Nanobody design against a Pseudomonas DUF7693 protein

The target is a DUF7693 domain-containing protein from Pseudomonas, possibly just one domain of it. Its site spans several strands and neighbouring loops. The binder is a nanobody, with residues numbered sequentially along each chain. All structures and outcomes here are model predictions, and none has been measured.

Target: MTALLTARDVCQRLREAALGVLMFNRSETPADTGLVAVDIEGWRLLLDVEGGRLHHCEQCRCPDGREWHFNSRYGTDPVNLLSTWELAQIENLLKH

Starting nanobody: EVQLVESGGGLVQAGGSLRLSCVASGIGANLYSMAWYRQPPGNERDWVATISTGSTKYADSVKGRFTVSRDNAKNTLYLQMNSLEPEDTATYYCWDLLNEIWGQGTLVTVSS

Folding the sequences together gives this model.
């Protein structure tokens, strides 16, 4: 069963991590792809990180099987919904 | 759980071509963000290519010779390898970036 997450759902999860309400864990992935896997208390996200800056969210899956993926033609990017402060917090978490 | 199975490896002469396949299966399997890696004998795994929703990227050593594609209806990722060189000899692995799952690998041997 695969229901769809919305960009707002993904943004809210990132927002809660930025506030420190939820644990944010960066996976040790091969670094040469520019895509970084992270876990926010069971939600898996794939984030496009370049030069220490978070550009967009590529993909997300929550534990109940709902999924979201970026549509480059006309999709809303959850990262663009974050405030400047929230984005800075996530970029700091991605450093370590 | 997601599983990845590579196939299509074999022995080929330099200048030849091969197409590798990676079939994804299991709950949560999809091909939105996938990569190919290779491990030459006695060496570490090297990145080859990445395909995501908006882009495809290649290592410099394979640009113009290798092409990644996917067929979502078959849950299959492909690596078309042309103009093969002995230095391309390696075990090739597909990698699911979101789930962080490796395939078992398929051996490609390029003879001179």
């Amino acid at each position: 069963m695969t229901a769809l997450l919305t960009a707002r759902d993904v943004c809210q999860r990132l927002r809660e991590a930025a506030l420190g309400v939820l644990m944010f864990n960066r996976s040790e992935t091969p670094a040469d792809t520019g895509l970084v896997a992270v876990d926010i208390e069971g939600w898996r996200l794939l984030l496009d990180v370049e030069g220490g800056r978070l550009h967009h969210c590529e993909q997300c899956r929550c534990p109940d099987g709902r999924e979201w993926h970026f549509n480059s033609r006309y999709g809303t990017d959850p990262v663009n919904l974050l405030s400047t402060w929230e984005l800075a917090q996530i970029e700091n978490l991605l450093k370590h | 759980e997601v599983q990845l199975v590579e196939s299509g490896g074999g022995l080929v002469q330099a200048g030849g071509s091969l197409r590798l396949s990676c079939v994804a299966s299991g709950i949560g399997a999809n091909l939105y963000s996938m990569a190919w890696y290779r491990q030459p004998p006695g060496n570490e795994r090297d990145w080859v290519a990445t395909i995501s929703t908006g882009s495809t990227k290649y290592a410099d050593s394979v640009k113009g010779r290798f092409t990644v594609s996917r067929d979502n209806a078959k849950n299959t990722l492909y690596l078309q390898m042309n103009s093969l060189e002995p230095e391309d000899t390696a075990t090739y692995y597909c990698w699911d970036l979101l789930n962080e799952i490796w395939g078992q690998g398929t051996l490609v041997t390029v003879s001179s």

The target's strands present greasy Leu35, Ala37 and Leu46 among polar Arg44, Glu58, Gln59 and Arg61, with loop residues such as Asp32 and Phe70 alongside. Each mutant carries replacements in the binder and is compared with the incumbent, the best design so far.

Q: Had the binder carried N30E and E100Y, would it hold the target more firmly?

A: No, less firmly, by prediction. In CDR1, Asn30 hydrogen-bonds to target Gln59 and Glu67, while Glu30 finds no lasting partner, perhaps repelled by Glu67. In CDR3, Glu100 bonds to target Ser27, touches Thr29 and Ala37 and forms a salt bridge with Arg44; Tyr100 merely rests on Ser27. Either replacement could be responsible.

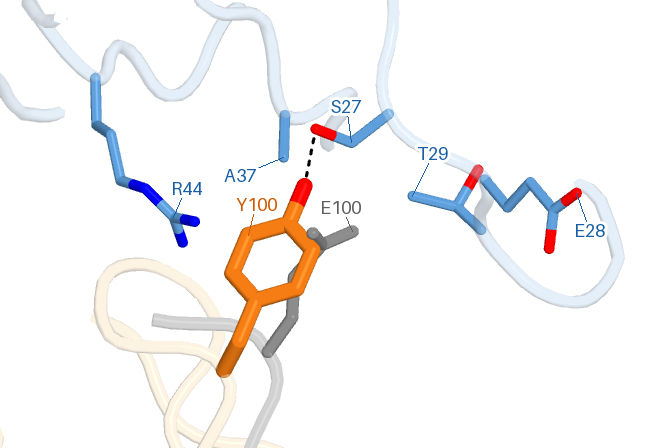
E100Y with target Ser27, Ala37 and Arg44; in close-ups the old side chain is gray, the new one orange and the target's residues blue. In every panel, a dashed line is a polar contact in that particular model; the text counts only contacts that most of the models share.

Q: Does S33G help or hurt predicted binding?

A: Neither. Ser33, in CDR1, hydrogen-bonds to target Gln59, whereas glycine only grazes the surface. Bonds shift elsewhere too, with binder Tyr32 gaining one to target His69 and Asn30 losing its bond to Glu67. The serine hydroxyl seems dispensable.

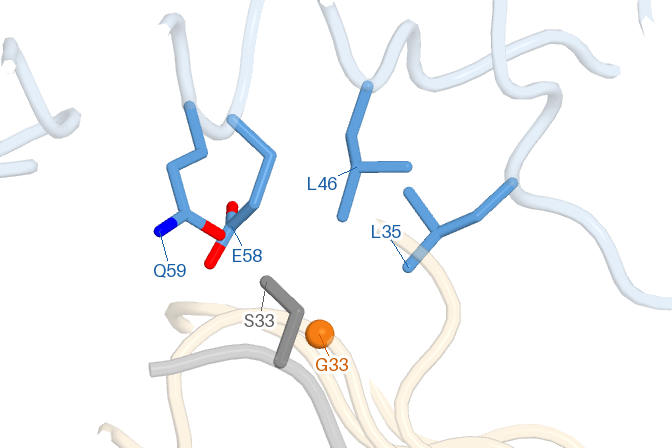
S33G with target Leu35, Leu46, Glu58 and Gln59.

Q: If the Y32H, L98K mutant were built, would it beat the incumbent?

A: Probably not; it is predicted to fall far short, with no reliable pose. In the incumbent, Tyr32 lies against target Gln59 and His69, and Leu98 against Arg44, Leu45, Leu46 and Gln59. Lysine may suit that partly greasy, arginine-flanked patch poorly, but its effect cannot be separated from the histidine's.

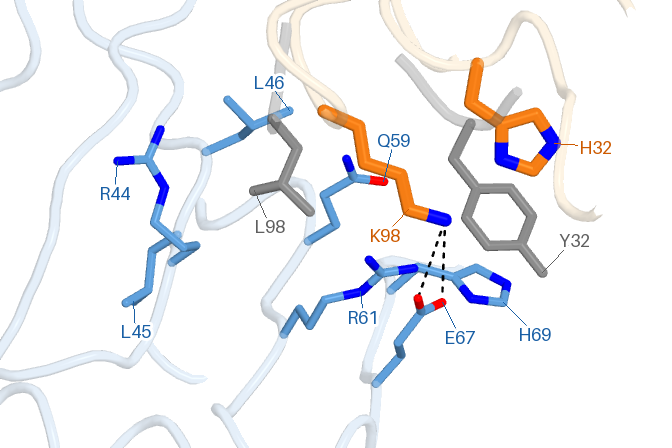
L98K and Y32H with target Arg44, Leu46, Gln59 and His69.

Q: Would S33K give a firmer hold?

A: No, a far weaker one is predicted, and the model cannot place the binder with confidence. Since glycine is tolerated, losing serine's bond to target Gln59 is an unlikely cause. A long, charged side chain probably does not fit.

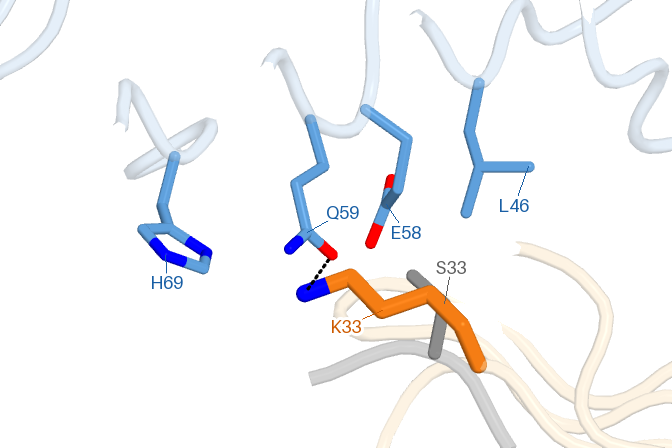
S33K with target Leu46, Glu58, Gln59 and His69.

Q: Do S33Q and K57S together help or hurt?

A: They hurt the prediction badly, again leaving no trustworthy pose. Lys57, in CDR2, only brushes target Thr33 in the incumbent. Crowding by glutamine where Ser33 meets target Gln59 would fit the lysine result, though K57S may contribute.

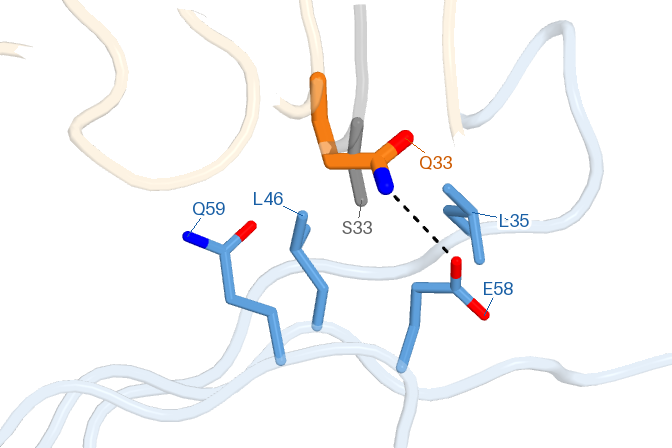
S33Q with target Leu35, Leu46, Glu58 and Gln59.

Q: Would a mutant with L97Y and L98F outbind the incumbent?

A: Most likely, yes, says the model, and it becomes the incumbent. In CDR3, Tyr97 keeps leucine's contact with target Leu35 and Leu46 and adds a hydrogen bond to Asp32. Phe98 keeps the backbone bond to target Arg44 and extends its packing to Cys60 and Arg61. Broader aromatic coverage may outweigh the hydrogen bonds that binder Asn30 and Ser33 lose.

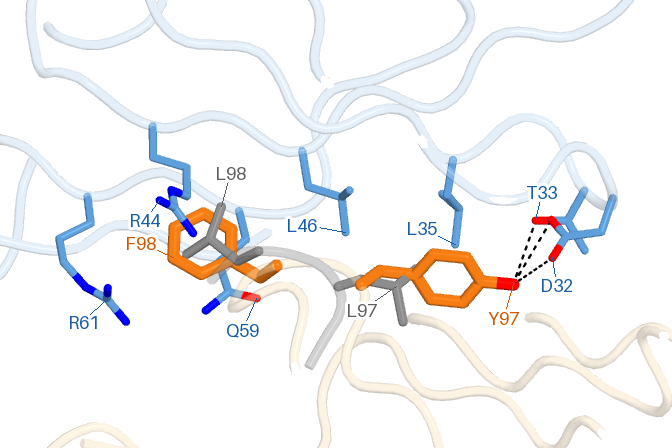
L97Y and L98F with target Asp32, Leu35, Arg44, Leu46 and Arg61.

Q: With T53E and F98E, would the binder grip more firmly?

A: No, far less firmly, as modelled. Glu98 gains a salt bridge to target Arg61, but gives up Leu45 and Leu46 and sits near the like-charged Glu67. In CDR2, Glu53 trades threonine's side-chain bond to target Glu58 for bonds to Ser72. The new polar contacts apparently cannot pay for lost packing and added charge.

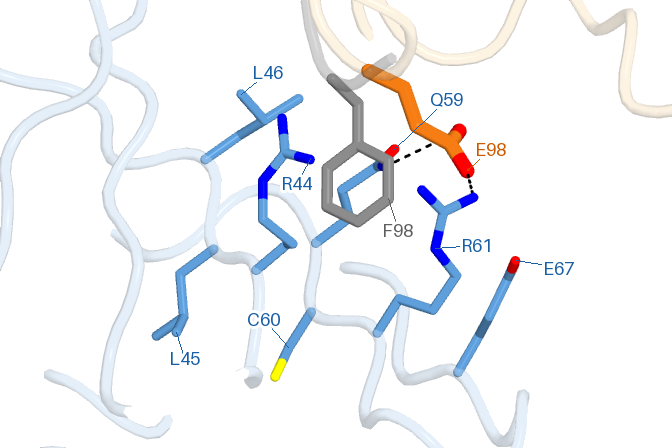
F98E with target Arg44, Leu45, Leu46, Arg61 and Glu67.

Q: Does F98W help or hurt?

A: It hurts predicted binding. Tryptophan touches the same target residues as phenylalanine, yet binder Tyr37, Trp47 and Tyr97 all lose contact with target Asp32. The larger ring may nudge its neighbours out of position.

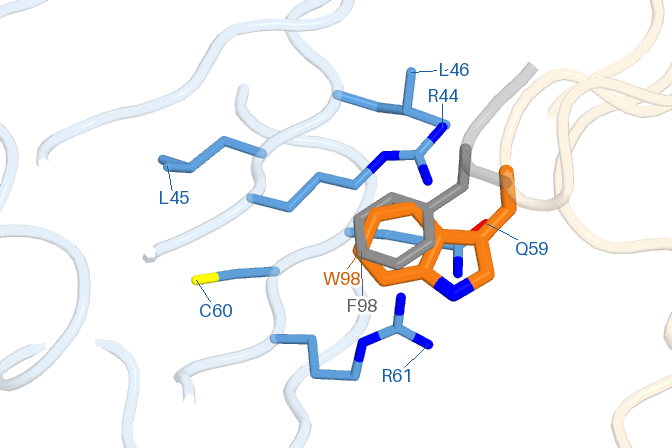
F98W with target Arg44, Leu46, Gln59 and Arg61.

Q: Assuming T53L and G54V were made, would the mutant beat the incumbent?

A: Most likely, yes, by prediction, and both are carried forward. Leu53 gives up threonine's side-chain bond to target Glu58 but keeps the backbone bond, and packs against Glu58, His69 and Phe70. Where Gly54 scarcely meets the target, Val54 lies against His56 and Phe70. The pair plausibly supplies nonpolar cover for these rings. Binder Asn30 and Ser33 also regain their bonds to target Gln59.

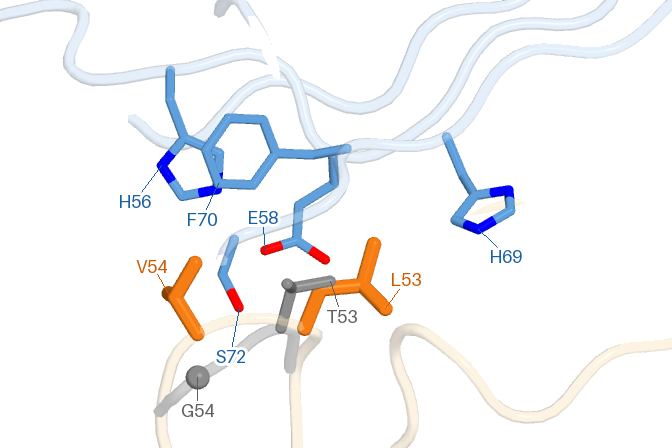
T53L and G54V with target His56, Glu58, His69 and Phe70.

Q: Had it carried Y32E and Y97K, would the binder hold on more firmly?

A: No, the computed hold is far weaker. Glu32 keeps tyrosine's partners and adds a bond to target His69. Lys97 stays on target Leu35 and Leu46, swapping the bond Tyr97 now makes to Thr33 for a salt bridge with Asp32. These contacts hardly explain the drop; partly burying charges in place of rings may be costly.

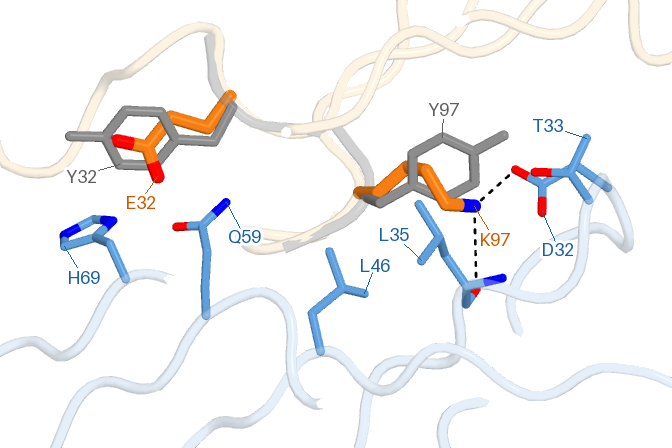
Y97K and Y32E with target Asp32, Leu35, Leu46 and His69.

Q: Does S33T help or hurt?

A: Neither, in the prediction. Threonine keeps the bonds serine now makes to target Glu58 and Gln59, and adds packing on Leu35, Leu46 and Glu58. An extra methyl group evidently fits but earns nothing.

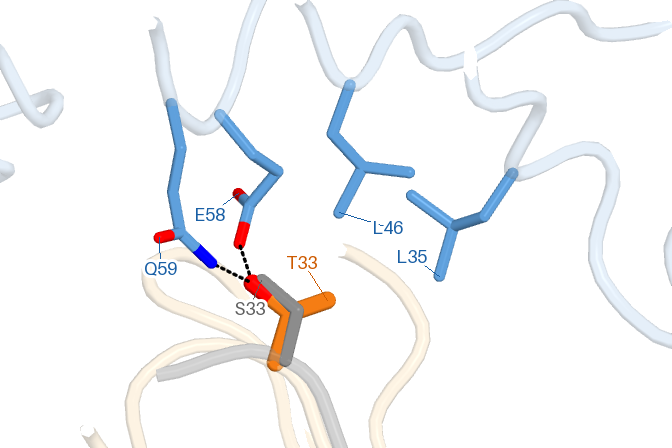
S33T with target Leu35, Leu46, Glu58 and Gln59.

Q: Would the L53T, E100R mutant beat the incumbent?

A: Probably not; they are predicted to be even. Thr53 restores a side-chain bond to target Glu58 but leaves His69. Arg100 rests on target Ser27 and Ala37, without glutamate's salt bridge to Arg44. Either both replacements matter little or their effects cancel.

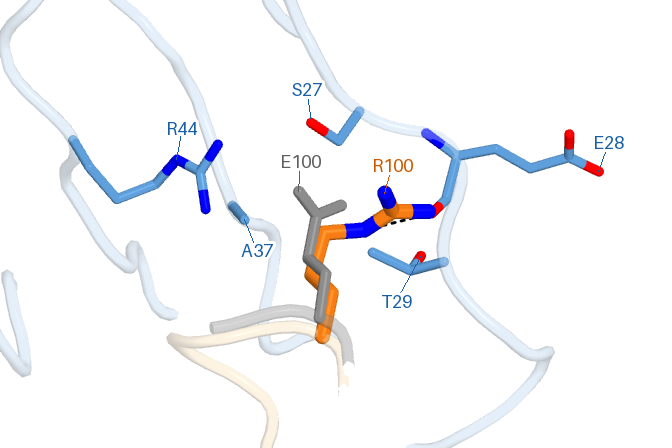
E100R with target Ser27, Thr29, Ala37 and Arg44.

Q: Would G28P and S33A tighten the hold?

A: No, it is modelled as about as firm as before. Pro28, in CDR1, loses glycine's backbone bond to target Arg61. Ala33 touches target Glu58 but cannot make serine's hydrogen bonds. Smallness again seems to matter more than bonding at position 33.

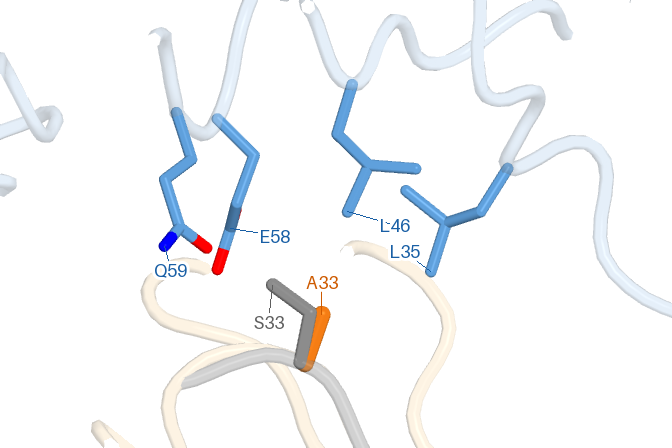
S33A with target Leu35, Leu46, Glu58 and Gln59.

Q: Does F98L help or hurt?

A: Neither, as computed. Leucine keeps the backbone bond to target Arg44, though its packing shrinks to Arg44 and Gln59. Phenylalanine's reach is not essential here, which hints that Tyr97 supplied much of their joint gain.

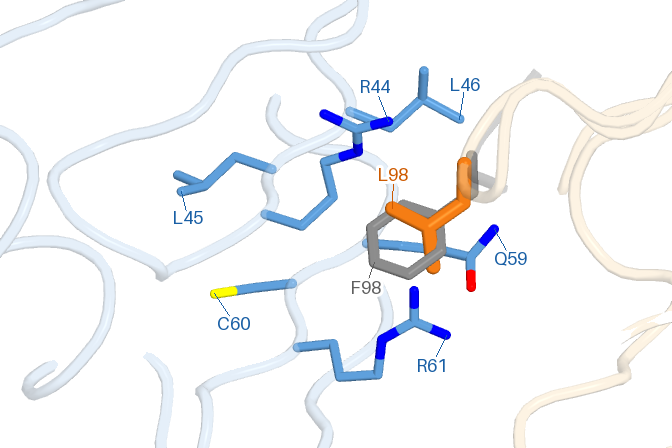
F98L with target Arg44, Leu46, Gln59 and Arg61.

Q: If built with L53H and F98R, would the mutant surpass the incumbent?

A: Probably not; it is expected to fall far short. The pose shifts. Arg98 abandons target Arg44, Leu45 and Leu46 and forms a salt bridge with Glu67, while His53 bonds to target Glu58 but leaves His69 and Phe70. Losing both nonpolar patches is a plausible cause.

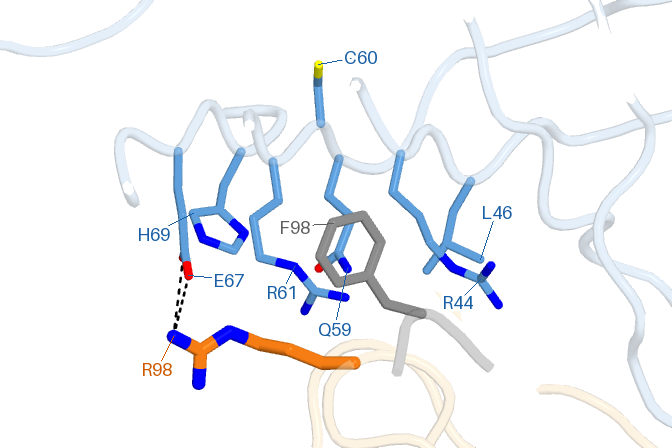
F98R with target Arg44, Leu46, Arg61, Glu67 and His69.

Q: Had E100L been made, would the binder hold more firmly?

A: Yes, more firmly, by prediction, and this mutant takes over as incumbent. Leu100 keeps only the packing on target Ala37, giving up the Ser27 bond and the Arg44 salt bridge. The contacts alone do not explain the gain. Perhaps glutamate pays more to shed water beside Ala37 than its bonds return.

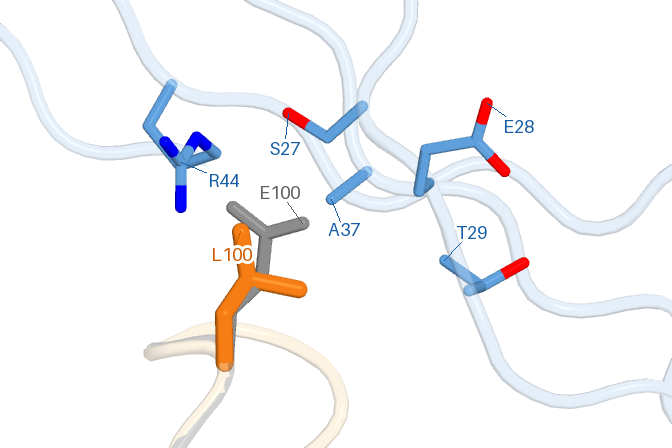
E100L with target Ser27, Thr29, Ala37 and Arg44.

Q: Do L53F and F98L help or hurt?

A: They hurt predicted binding severely. Phe53 keeps leucine's partners and adds target Gln59, while binder Asn30 loses its bond to that residue. Leu98 lets go of target Leu45, Leu46 and Cys60. F98L alone was neutral in the previous incumbent, so suspicion falls on the bulk of Phe53, or on the combination.

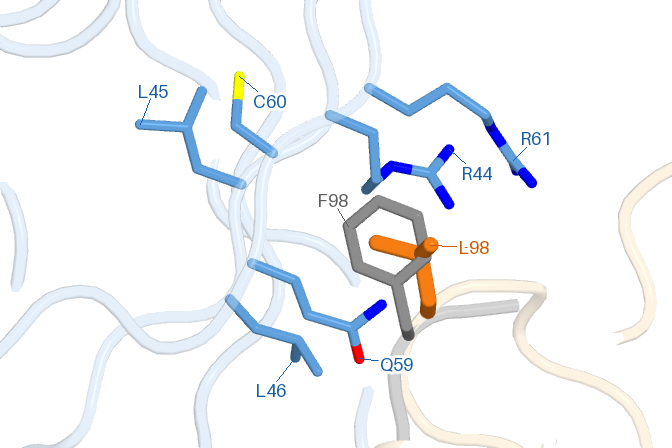
F98L with target Arg44, Leu46, Gln59 and Arg61.

The best design overall carries T53L, G54V, L97Y, L98F and E100L. It is predicted to bind far better than the starting nanobody, with a confidently modelled interface.

Final nanobody: EVQLVESGGGLVQAGGSLRLSCVASGIGANLYSMAWYRQPPGNERDWVATISLVSTKYADSVKGRFTVSRDNAKNTLYLQMNSLEPEDTATYYCWDYFNLIWGQGTLVTVSS

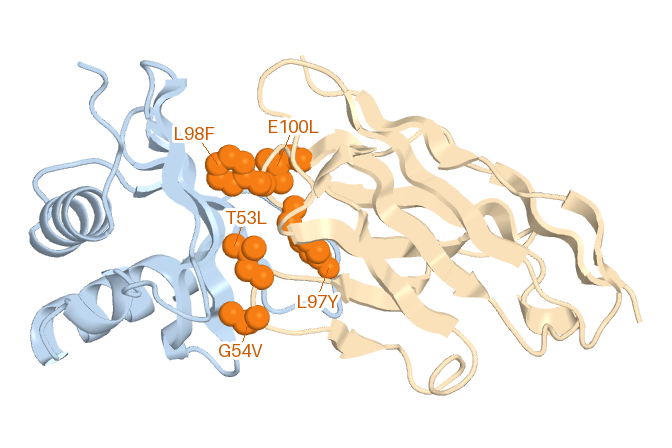
The final complex, with the target pale blue, the binder pale orange and side chains that differ from the start as orange spheres.

What does this target want? The predictions favor uncharged packing, held in register by backbone bonds from binder positions 53 and 98 to target Glu58 and Arg44. In CDR3, they favor tyrosine at 97 over target Leu35 and Leu46, phenylalanine or, in some settings, leucine at 98, and leucine at 100 against target Ala37. In CDR2, they favor Leu53 with Val54 around target Phe70. In CDR1, Tyr32 stays on target Gln59 and His69, and position 33 should be small. Framework Tyr37 and Trp47, never varied, meet the target loop from Pro30 to Thr33.

The predictions disfavor long side chains at 33, tryptophan at 98 and probably phenylalanine at 53. Every mutant placing a charge at binder position 32, 97 or 98 fares far worse, even when it gains a salt bridge, although each carries another replacement too.